Side-chain swaps in a minibinder against phage tail assembly chaperone G

The target was phage tail assembly chaperone G from Eubacteriales, or possibly one domain of it: MKIKLNIDNKEKIFYLKKVKGSLYRRFLEIQQILIDSENSEKGYGLEHFDMMVTFICQAFNNQFTENELLDDIGADEITLKFYEIAKFVSDKTAEGMKRISKN

The starting design was a minibinder of 82 residues: SDDDEAVVRAIVEGDEAEARRLARRYAPSESDADELLRRAKRILKSIAKYLSDPETVVDVGLPFFRRLLIQMADERARLLRR

Predicted structure:
Amino acid sequence: MKIKLNIDNKEKIFYLKKVKGSLYRRFLEIQQILIDSENSEKGYGLEHFDMMVTFICQAFNNQFTENELLDDIGADEITLKFYEIAKFVSDKTAEGMKRISKN
Amino acid sequence: SDDDEAVVRAIVEGDEAEARRLARRYAPSESDADELLRRAKRILKSIAKYLSDPETVVDVGLPFFRRLLIQMADERARLLRR
Repeated sequence: MKIKLNIDNKEKIFYLKKVKGSLYRRFLEIQQILIDSENSEKGYGLEHFDMMVTFICQAFNNQFTENELLDDIGADEITLKFYEIAKFVSDKTAEGMKRISKN
Repeated sequence: SDDDEAVVRAIVEGDEAEARRLARRYAPSESDADELLRRAKRILKSIAKYLSDPETVVDVGLPFFRRLLIQMADERARLLRR
């Protein structure tokens, strides 16, 4: 999957290809935080937004900063991108587990 | 599984009767099925605030629903050991 950003007046494209163990671990932590927040009726807030911003940067191997991301992408697009990456991470992990099970 | 997606889809589509019918497959009691639906509805409603396409809400919500199933299974297992 990819993200397109305008950095230093140039359009750049960054790719997420491999889901590293550290990214998957962080995804599971965030997923649990979001689930627990909904169970307690606390809801979505600034801490969740900041967590998503950091996660997006991590997913693309920190090839761009949080400021570079926030200066180009819309606020509603941050949450959308997080959910797109969440699906990608889950799909890649499920593919790996299926291959192991078949052996 | 196809069953997991069917529950998520029923919730997103607002088909309360179908969602309840399917949720009973995951739960040993009506009270556990009701709690599963309550938690799942909250998660999916939160996702739907940001995503307008129901099919996208289903696709994104499915991993969250599967994590919720694991969480609730673990909770039940802890209670049975007591």

The site comprised two helical stretches of the target, F27 to N39 and D76 to S90, and the loop from E41 to Y44. It mixed nonpolar and aromatic side chains, such as I35 and Y83, with polar and acidic ones, such as Q31, D36 and E38. The binder faced it with its third and fourth helices. All structures and effects described here were computed by comparing predicted interfaces, and none was measured. Each round altered the best design so far, called the parent.

Where R42F was made, predicted affinity slipped. The binder's R42, on helix 3, had rested against the target's E38 and E41, whereas phenylalanine reached only E38. An uncharged ring was probably a poorer partner for these acids than a long, positive side chain.

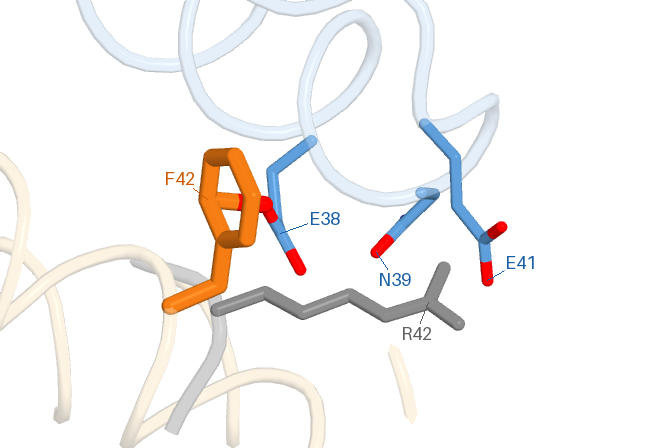
R42F beside target E38, N39 and E41, with the old side chain in gray, the new one in orange and target residues in blue. The close-ups each come from a single predicted structure, whose polar contacts are dashed; the text counts only contacts that most of the models share.

With P63I, predicted binding improved. On helix 4, isoleucine kept the backbone hydrogen bond that proline had made with target Q31 and added packing against target F27 and S90, while binder S46 gained contact with target Y44. The larger nonpolar side chain seemed to fill space that proline had left open. The swap was carried forward.

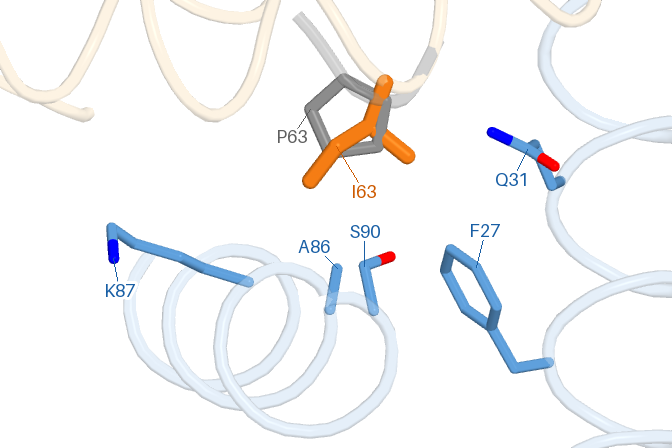
P63I with target F27, Q31, A86, K87 and S90.

Against the parent, F64Y was predicted to give a far poorer binder. The neighbouring F64 had nestled among the target's Q31, L34, I35 and Y83, but the tyrosine variant could not be placed reliably. Tyrosine adds only a hydroxyl at the ring's tip, which may have been costly to bury in this largely nonpolar pocket.

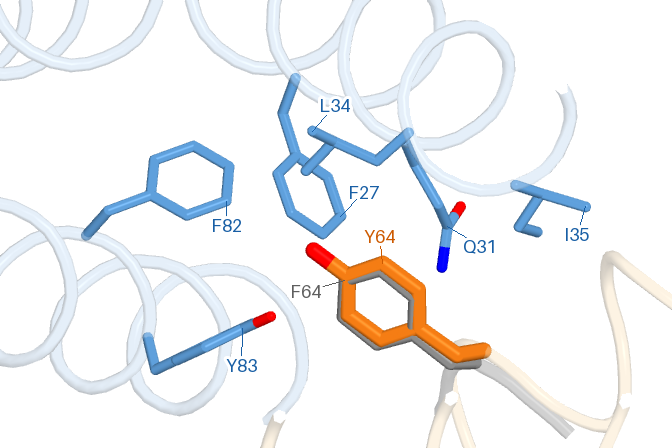
F64Y with target F27, Q31, L34, I35, F82 and Y83.

Where R38Y/R42E was made, predicted affinity fell steeply. Both arginines had met target E41 from helix 3, R38 through a salt bridge and R42 through packing, and the variant had no dependable binding position. Removing two positive charges and adding a negative one beside an acidic patch was a plausible cause, although the two swaps could not be judged separately.

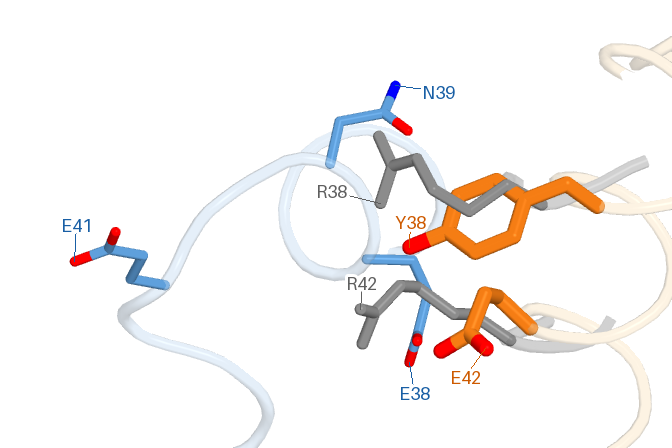
R38Y/R42E with target E38, N39 and E41.

With I43H, modelled binding weakened greatly. Histidine touched the same target residues, I35 and E38, as isoleucine had from this position on helix 3, so the contacts did not explain the loss. A polar ring may simply have been a poor cover for the nonpolar I35.

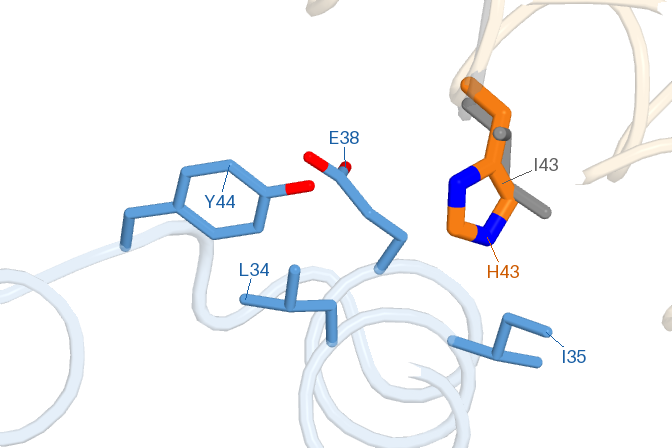
I43H with target L34, I35, E38 and Y44.

Compared with the parent, F64W was predicted to give a better binder. Tryptophan retained contact with target Q31, I35 and Y83, gave up L34, and reached F27, F82 and A86, while binder I63 ceased to touch F27. The pocket apparently had room for a broader ring, which suggested that tyrosine's difficulty had been its hydroxyl more than its size. This variant became the parent.

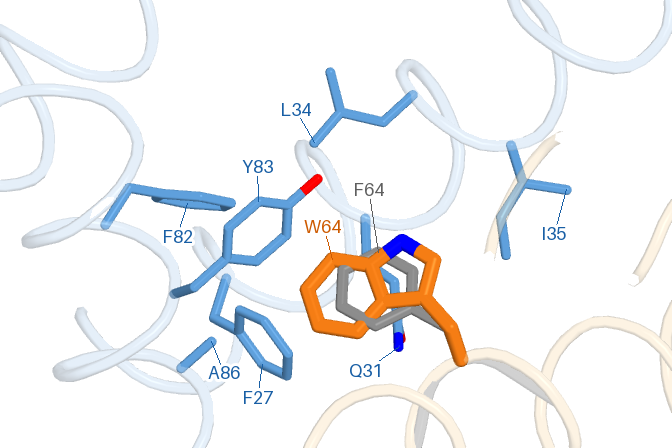
F64W with target F27, Q31, L34, I35, F82, Y83 and A86.

Where L51F was made, computed affinity declined. In the binder's loop after helix 3, leucine had lain against target L80 and Y83, and phenylalanine kept both while adding E84. The wider contact brought no benefit, perhaps because it set a nonpolar ring beside a charged group.

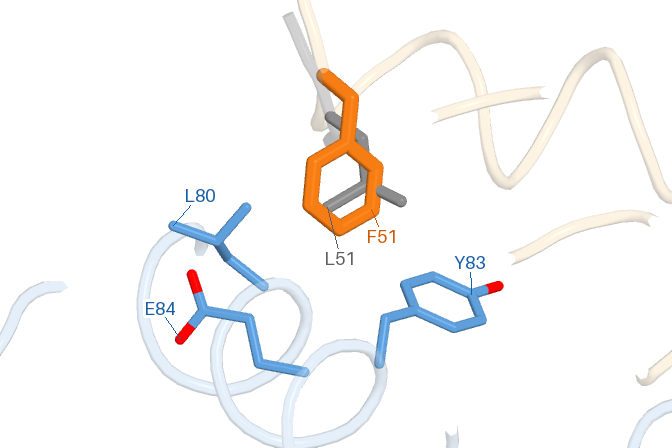
L51F with target L80, Y83 and E84.

With I47M, predicted binding held about steady. Either side chain leaned from helix 3 onto target Y83, although binder S46 lost its contact with target Y44 in the variant. The position seemed to tolerate different nonpolar shapes of similar size, and the parent kept its isoleucine.

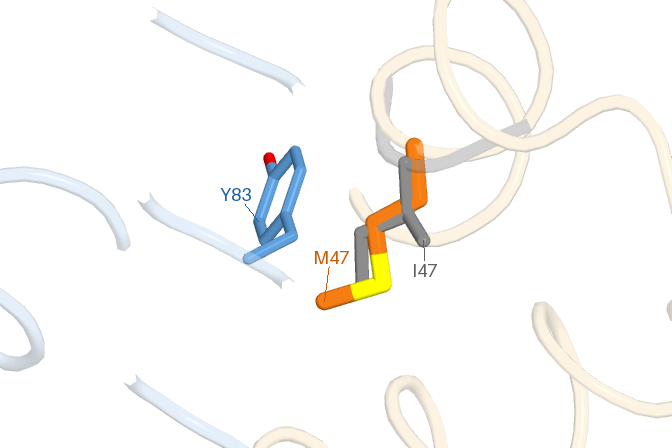
I47M with target Y83.

Against the parent, S46H/A73T was predicted to give a stronger binder. On helix 3, serine had hydrogen-bonded to target E38 and touched Y44. Histidine gave up that bond but kept Y44, and both packed against and hydrogen-bonded to target Y83, as a polar ring can. Binder R38 also gained a hydrogen bond to the backbone of target N39, and binder R42 gained packing on target E38. Position 73, on helix 4, made no lasting target contact with either residue. Histidine was thus the likelier contributor, but neither swap was tested alone, and both were carried forward.

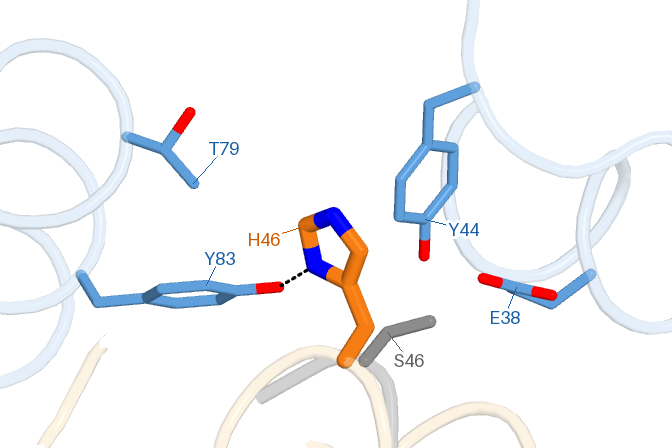
S46H with target E38, Y44, T79 and Y83.

Where R42L was made, predicted affinity dropped. By now the binder's R42 formed a salt bridge with target E38, hydrogen-bonded to its backbone and packed against both E38 and E41. Leucine kept only the packing on E38. As with phenylalanine, nonpolar bulk appeared unable to replace arginine's charge and reach.

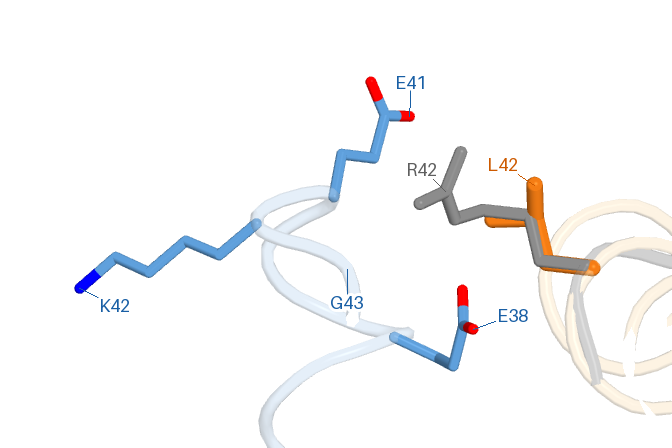
R42L with target E38, E41, K42 and G43.

With Y50D, modelled binding weakened sharply. The tyrosine on helix 3 had spanned target D76, T79 and Y83, and aspartate no longer reached D76. Binder H46 traded its hydrogen bond with target Y83 for one with E38, and the contacts just gained by binder R38 and R42 disappeared. A short acid probably offered too little surface and an unwelcome charge near target D76.

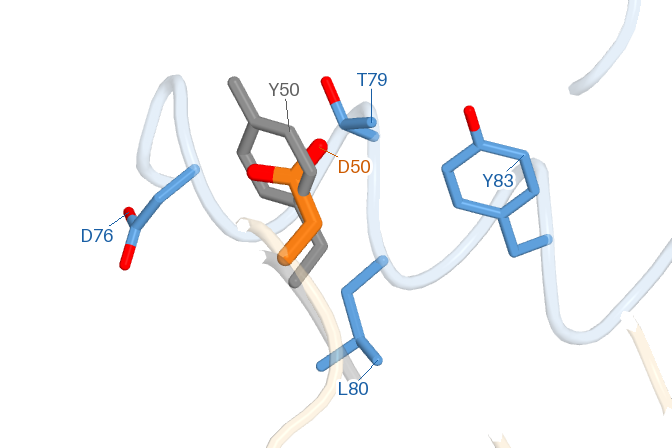
Y50D with target D76, T79, L80 and Y83.

Relative to the parent, L51H/R67V was predicted to give a much weaker binder. The loop residue L51 had touched target Y83, while R67 on helix 4 had hydrogen-bonded to target Q31 and Q32 and lain against Q31 and I35. No trustworthy arrangement emerged for the variant. Valine's side chain cannot make those bonds and histidine is more polar than leucine, so either swap could have been responsible.

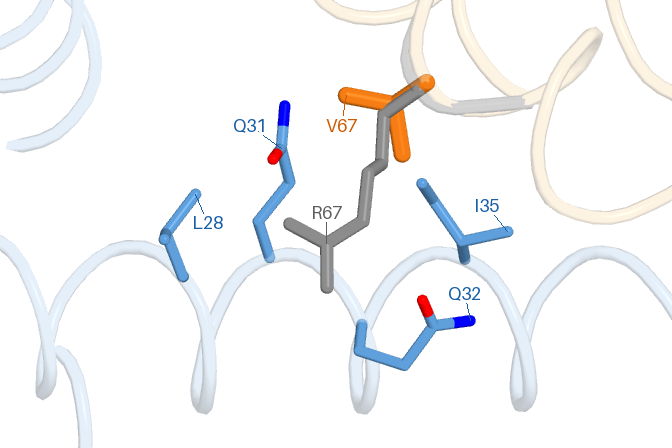
R67V, with the variant laid onto the earlier design's pose, beside target L28, Q31, Q32 and I35.

Where R38Y/I63V was made, computed affinity fell a long way. At binder position 38, tyrosine hydrogen-bonded to target E41 but lost arginine's salt bridge and its bond to the backbone of target N39. Valine at 63 kept the contacts with target Q31 and S90 and also touched F27. The contacts pointed toward the lost arginine, though the pairing left that unproven.

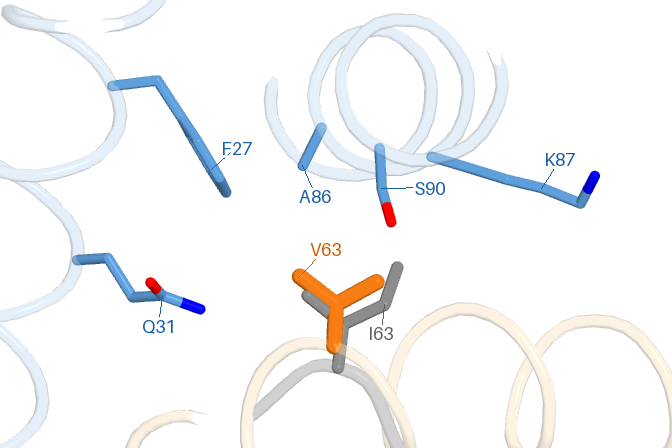
I63V with target F27, Q31, A86, K87 and S90.

With R39Y, predicted binding was greatly reduced. Both side chains rested on target N39 from helix 3, but the surrounding bonds changed. Binder R38 lost its bond to the N39 backbone, and binder Q71 exchanged its bonds with target D36 and N39 for one with Q32. A new salt bridge between binder R42 and target E41 did not compensate. The flexible, positive arginine may have helped hold this polar network in place.

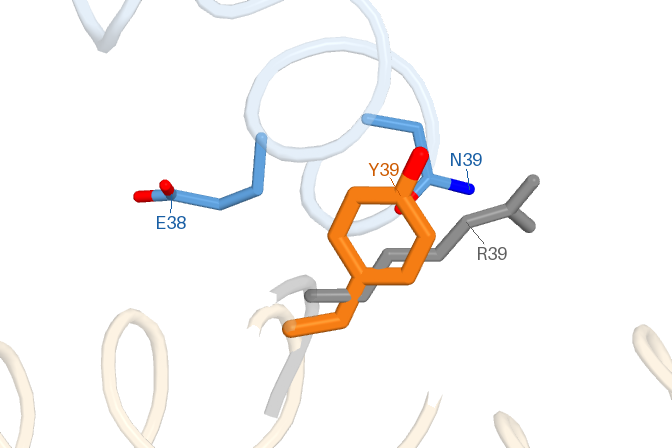
R39Y with target E38 and N39.

Against the parent, Q71W was predicted to leave a far weaker binder. From helix 4, glutamine had hydrogen-bonded to target D36 and N39, and with tryptophan the binder found no reliable placement. A bulky ring presumably could not reproduce the bonding of a slender amide at this polar spot.

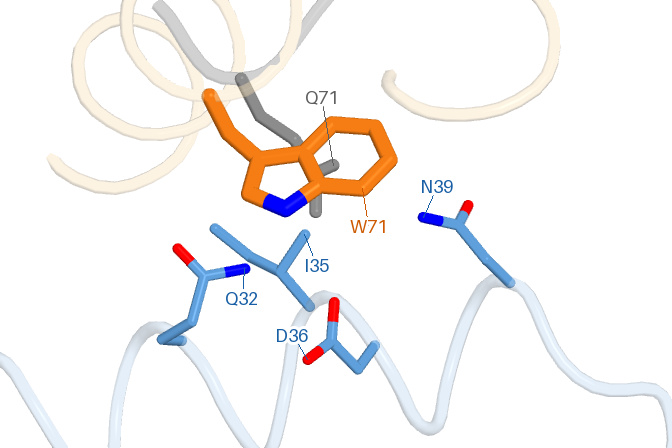
Q71W with target Q32, I35, D36 and N39.

Where I63A was made, predicted affinity dropped heavily. Alanine preserved the backbone bond to target Q31 but no longer reached S90. Binder R38, R42 and R67 also lost, respectively, the bond to the target's N39 backbone, the packing on E38 and the bond to Q31. Together with the earlier gain over proline, this implied that nonpolar bulk at 63 helped seat the wider interface.

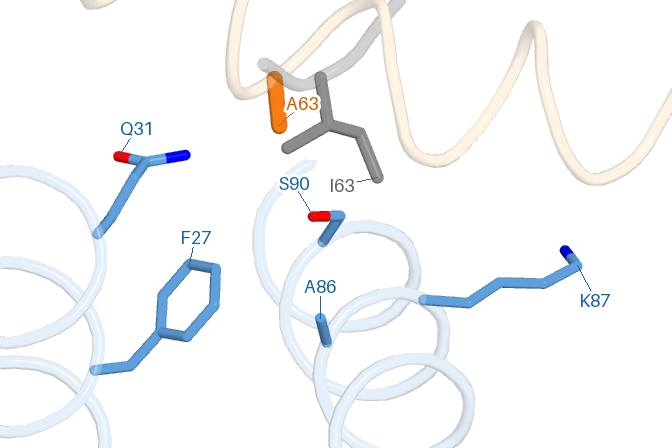
I63A with target F27, Q31, A86, K87 and S90.

With R39D/I63V, modelled binding weakened severely. Aspartate at binder position 39 only grazed target N39, while valine again touched target F27 and S90 and kept the backbone bond to Q31. Binder R38 lost its bond to target N39 and its salt bridge with E41, and binder R42 lost its bond to the E38 backbone. New contacts from binder L68 to target I35 and from binder Q71 to target Q32 did not offset this. Charge reversal near the target's acids was a likely cause, but valine, never tested alone, could not be cleared.

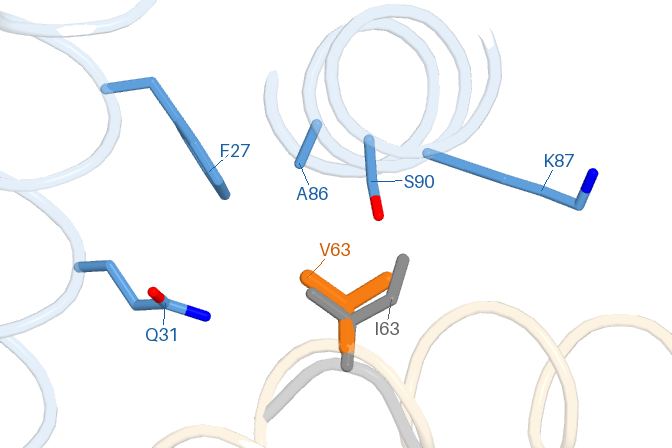
I63V with target F27, Q31, A86, K87 and S90.

Compared with the parent, Y50K was predicted to give a much poorer binder. Like aspartate, lysine touched target T79 and Y83 but not D76, and binder R38 and R42 again lost their hold on the target's N39 backbone and E38 packing, respectively. Since both charges fared badly, the missing aromatic ring seemed the common explanation.

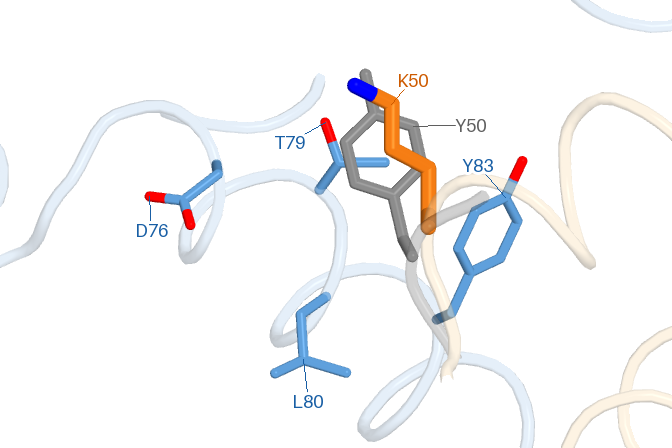
Y50K with target D76, T79, L80 and Y83.

The best design overall carried S46H/P63I/F64W/A73T. It had a confidently modelled interface and was predicted to bind far better than the starting design: SDDDEAVVRAIVEGDEAEARRLARRYAPSESDADELLRRAKRILKHIAKYLSDPETVVDVGLIWFRRLLIQMTDERARLLRR

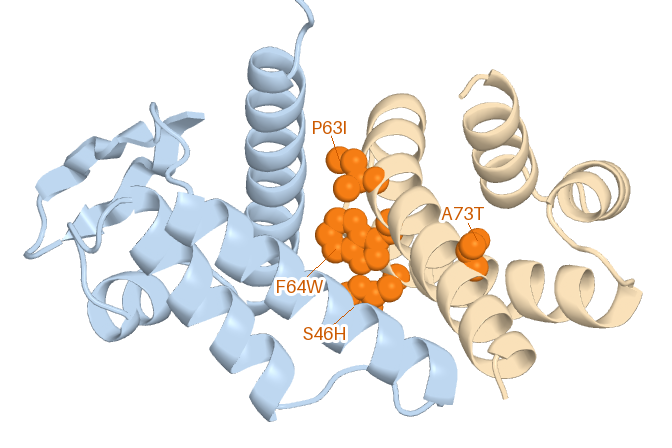
The whole final complex, with the target in pale blue, the binder in pale orange and the side chains that differ from the start as orange spheres.

Taken together, the predictions favored a well-filled nonpolar core, with tryptophan at binder position 64 among target F27, I35, F82, Y83 and A86, and isoleucine at binder positions 43 and 63. Around target Y83, they favored tyrosine at binder position 50, leucine at 51, isoleucine or methionine at 47, and probably histidine at 46, whose benefit was seen only alongside A73T.

At the polar rim, they favored binder arginines at 39 and 42, facing target E38, N39 and E41, and glutamine at 71, bonding to target D36 and N39. Arginines at binder positions 38 and 67 also appeared worth keeping, although they were changed only in pairs with other swaps. The changes to avoid were tyrosine at 64, histidine at 43, alanine at 63, a charged residue at 50, phenylalanine at 51, and bulky rings or nonpolar side chains in place of the rim's charged and hydrogen-bonding groups.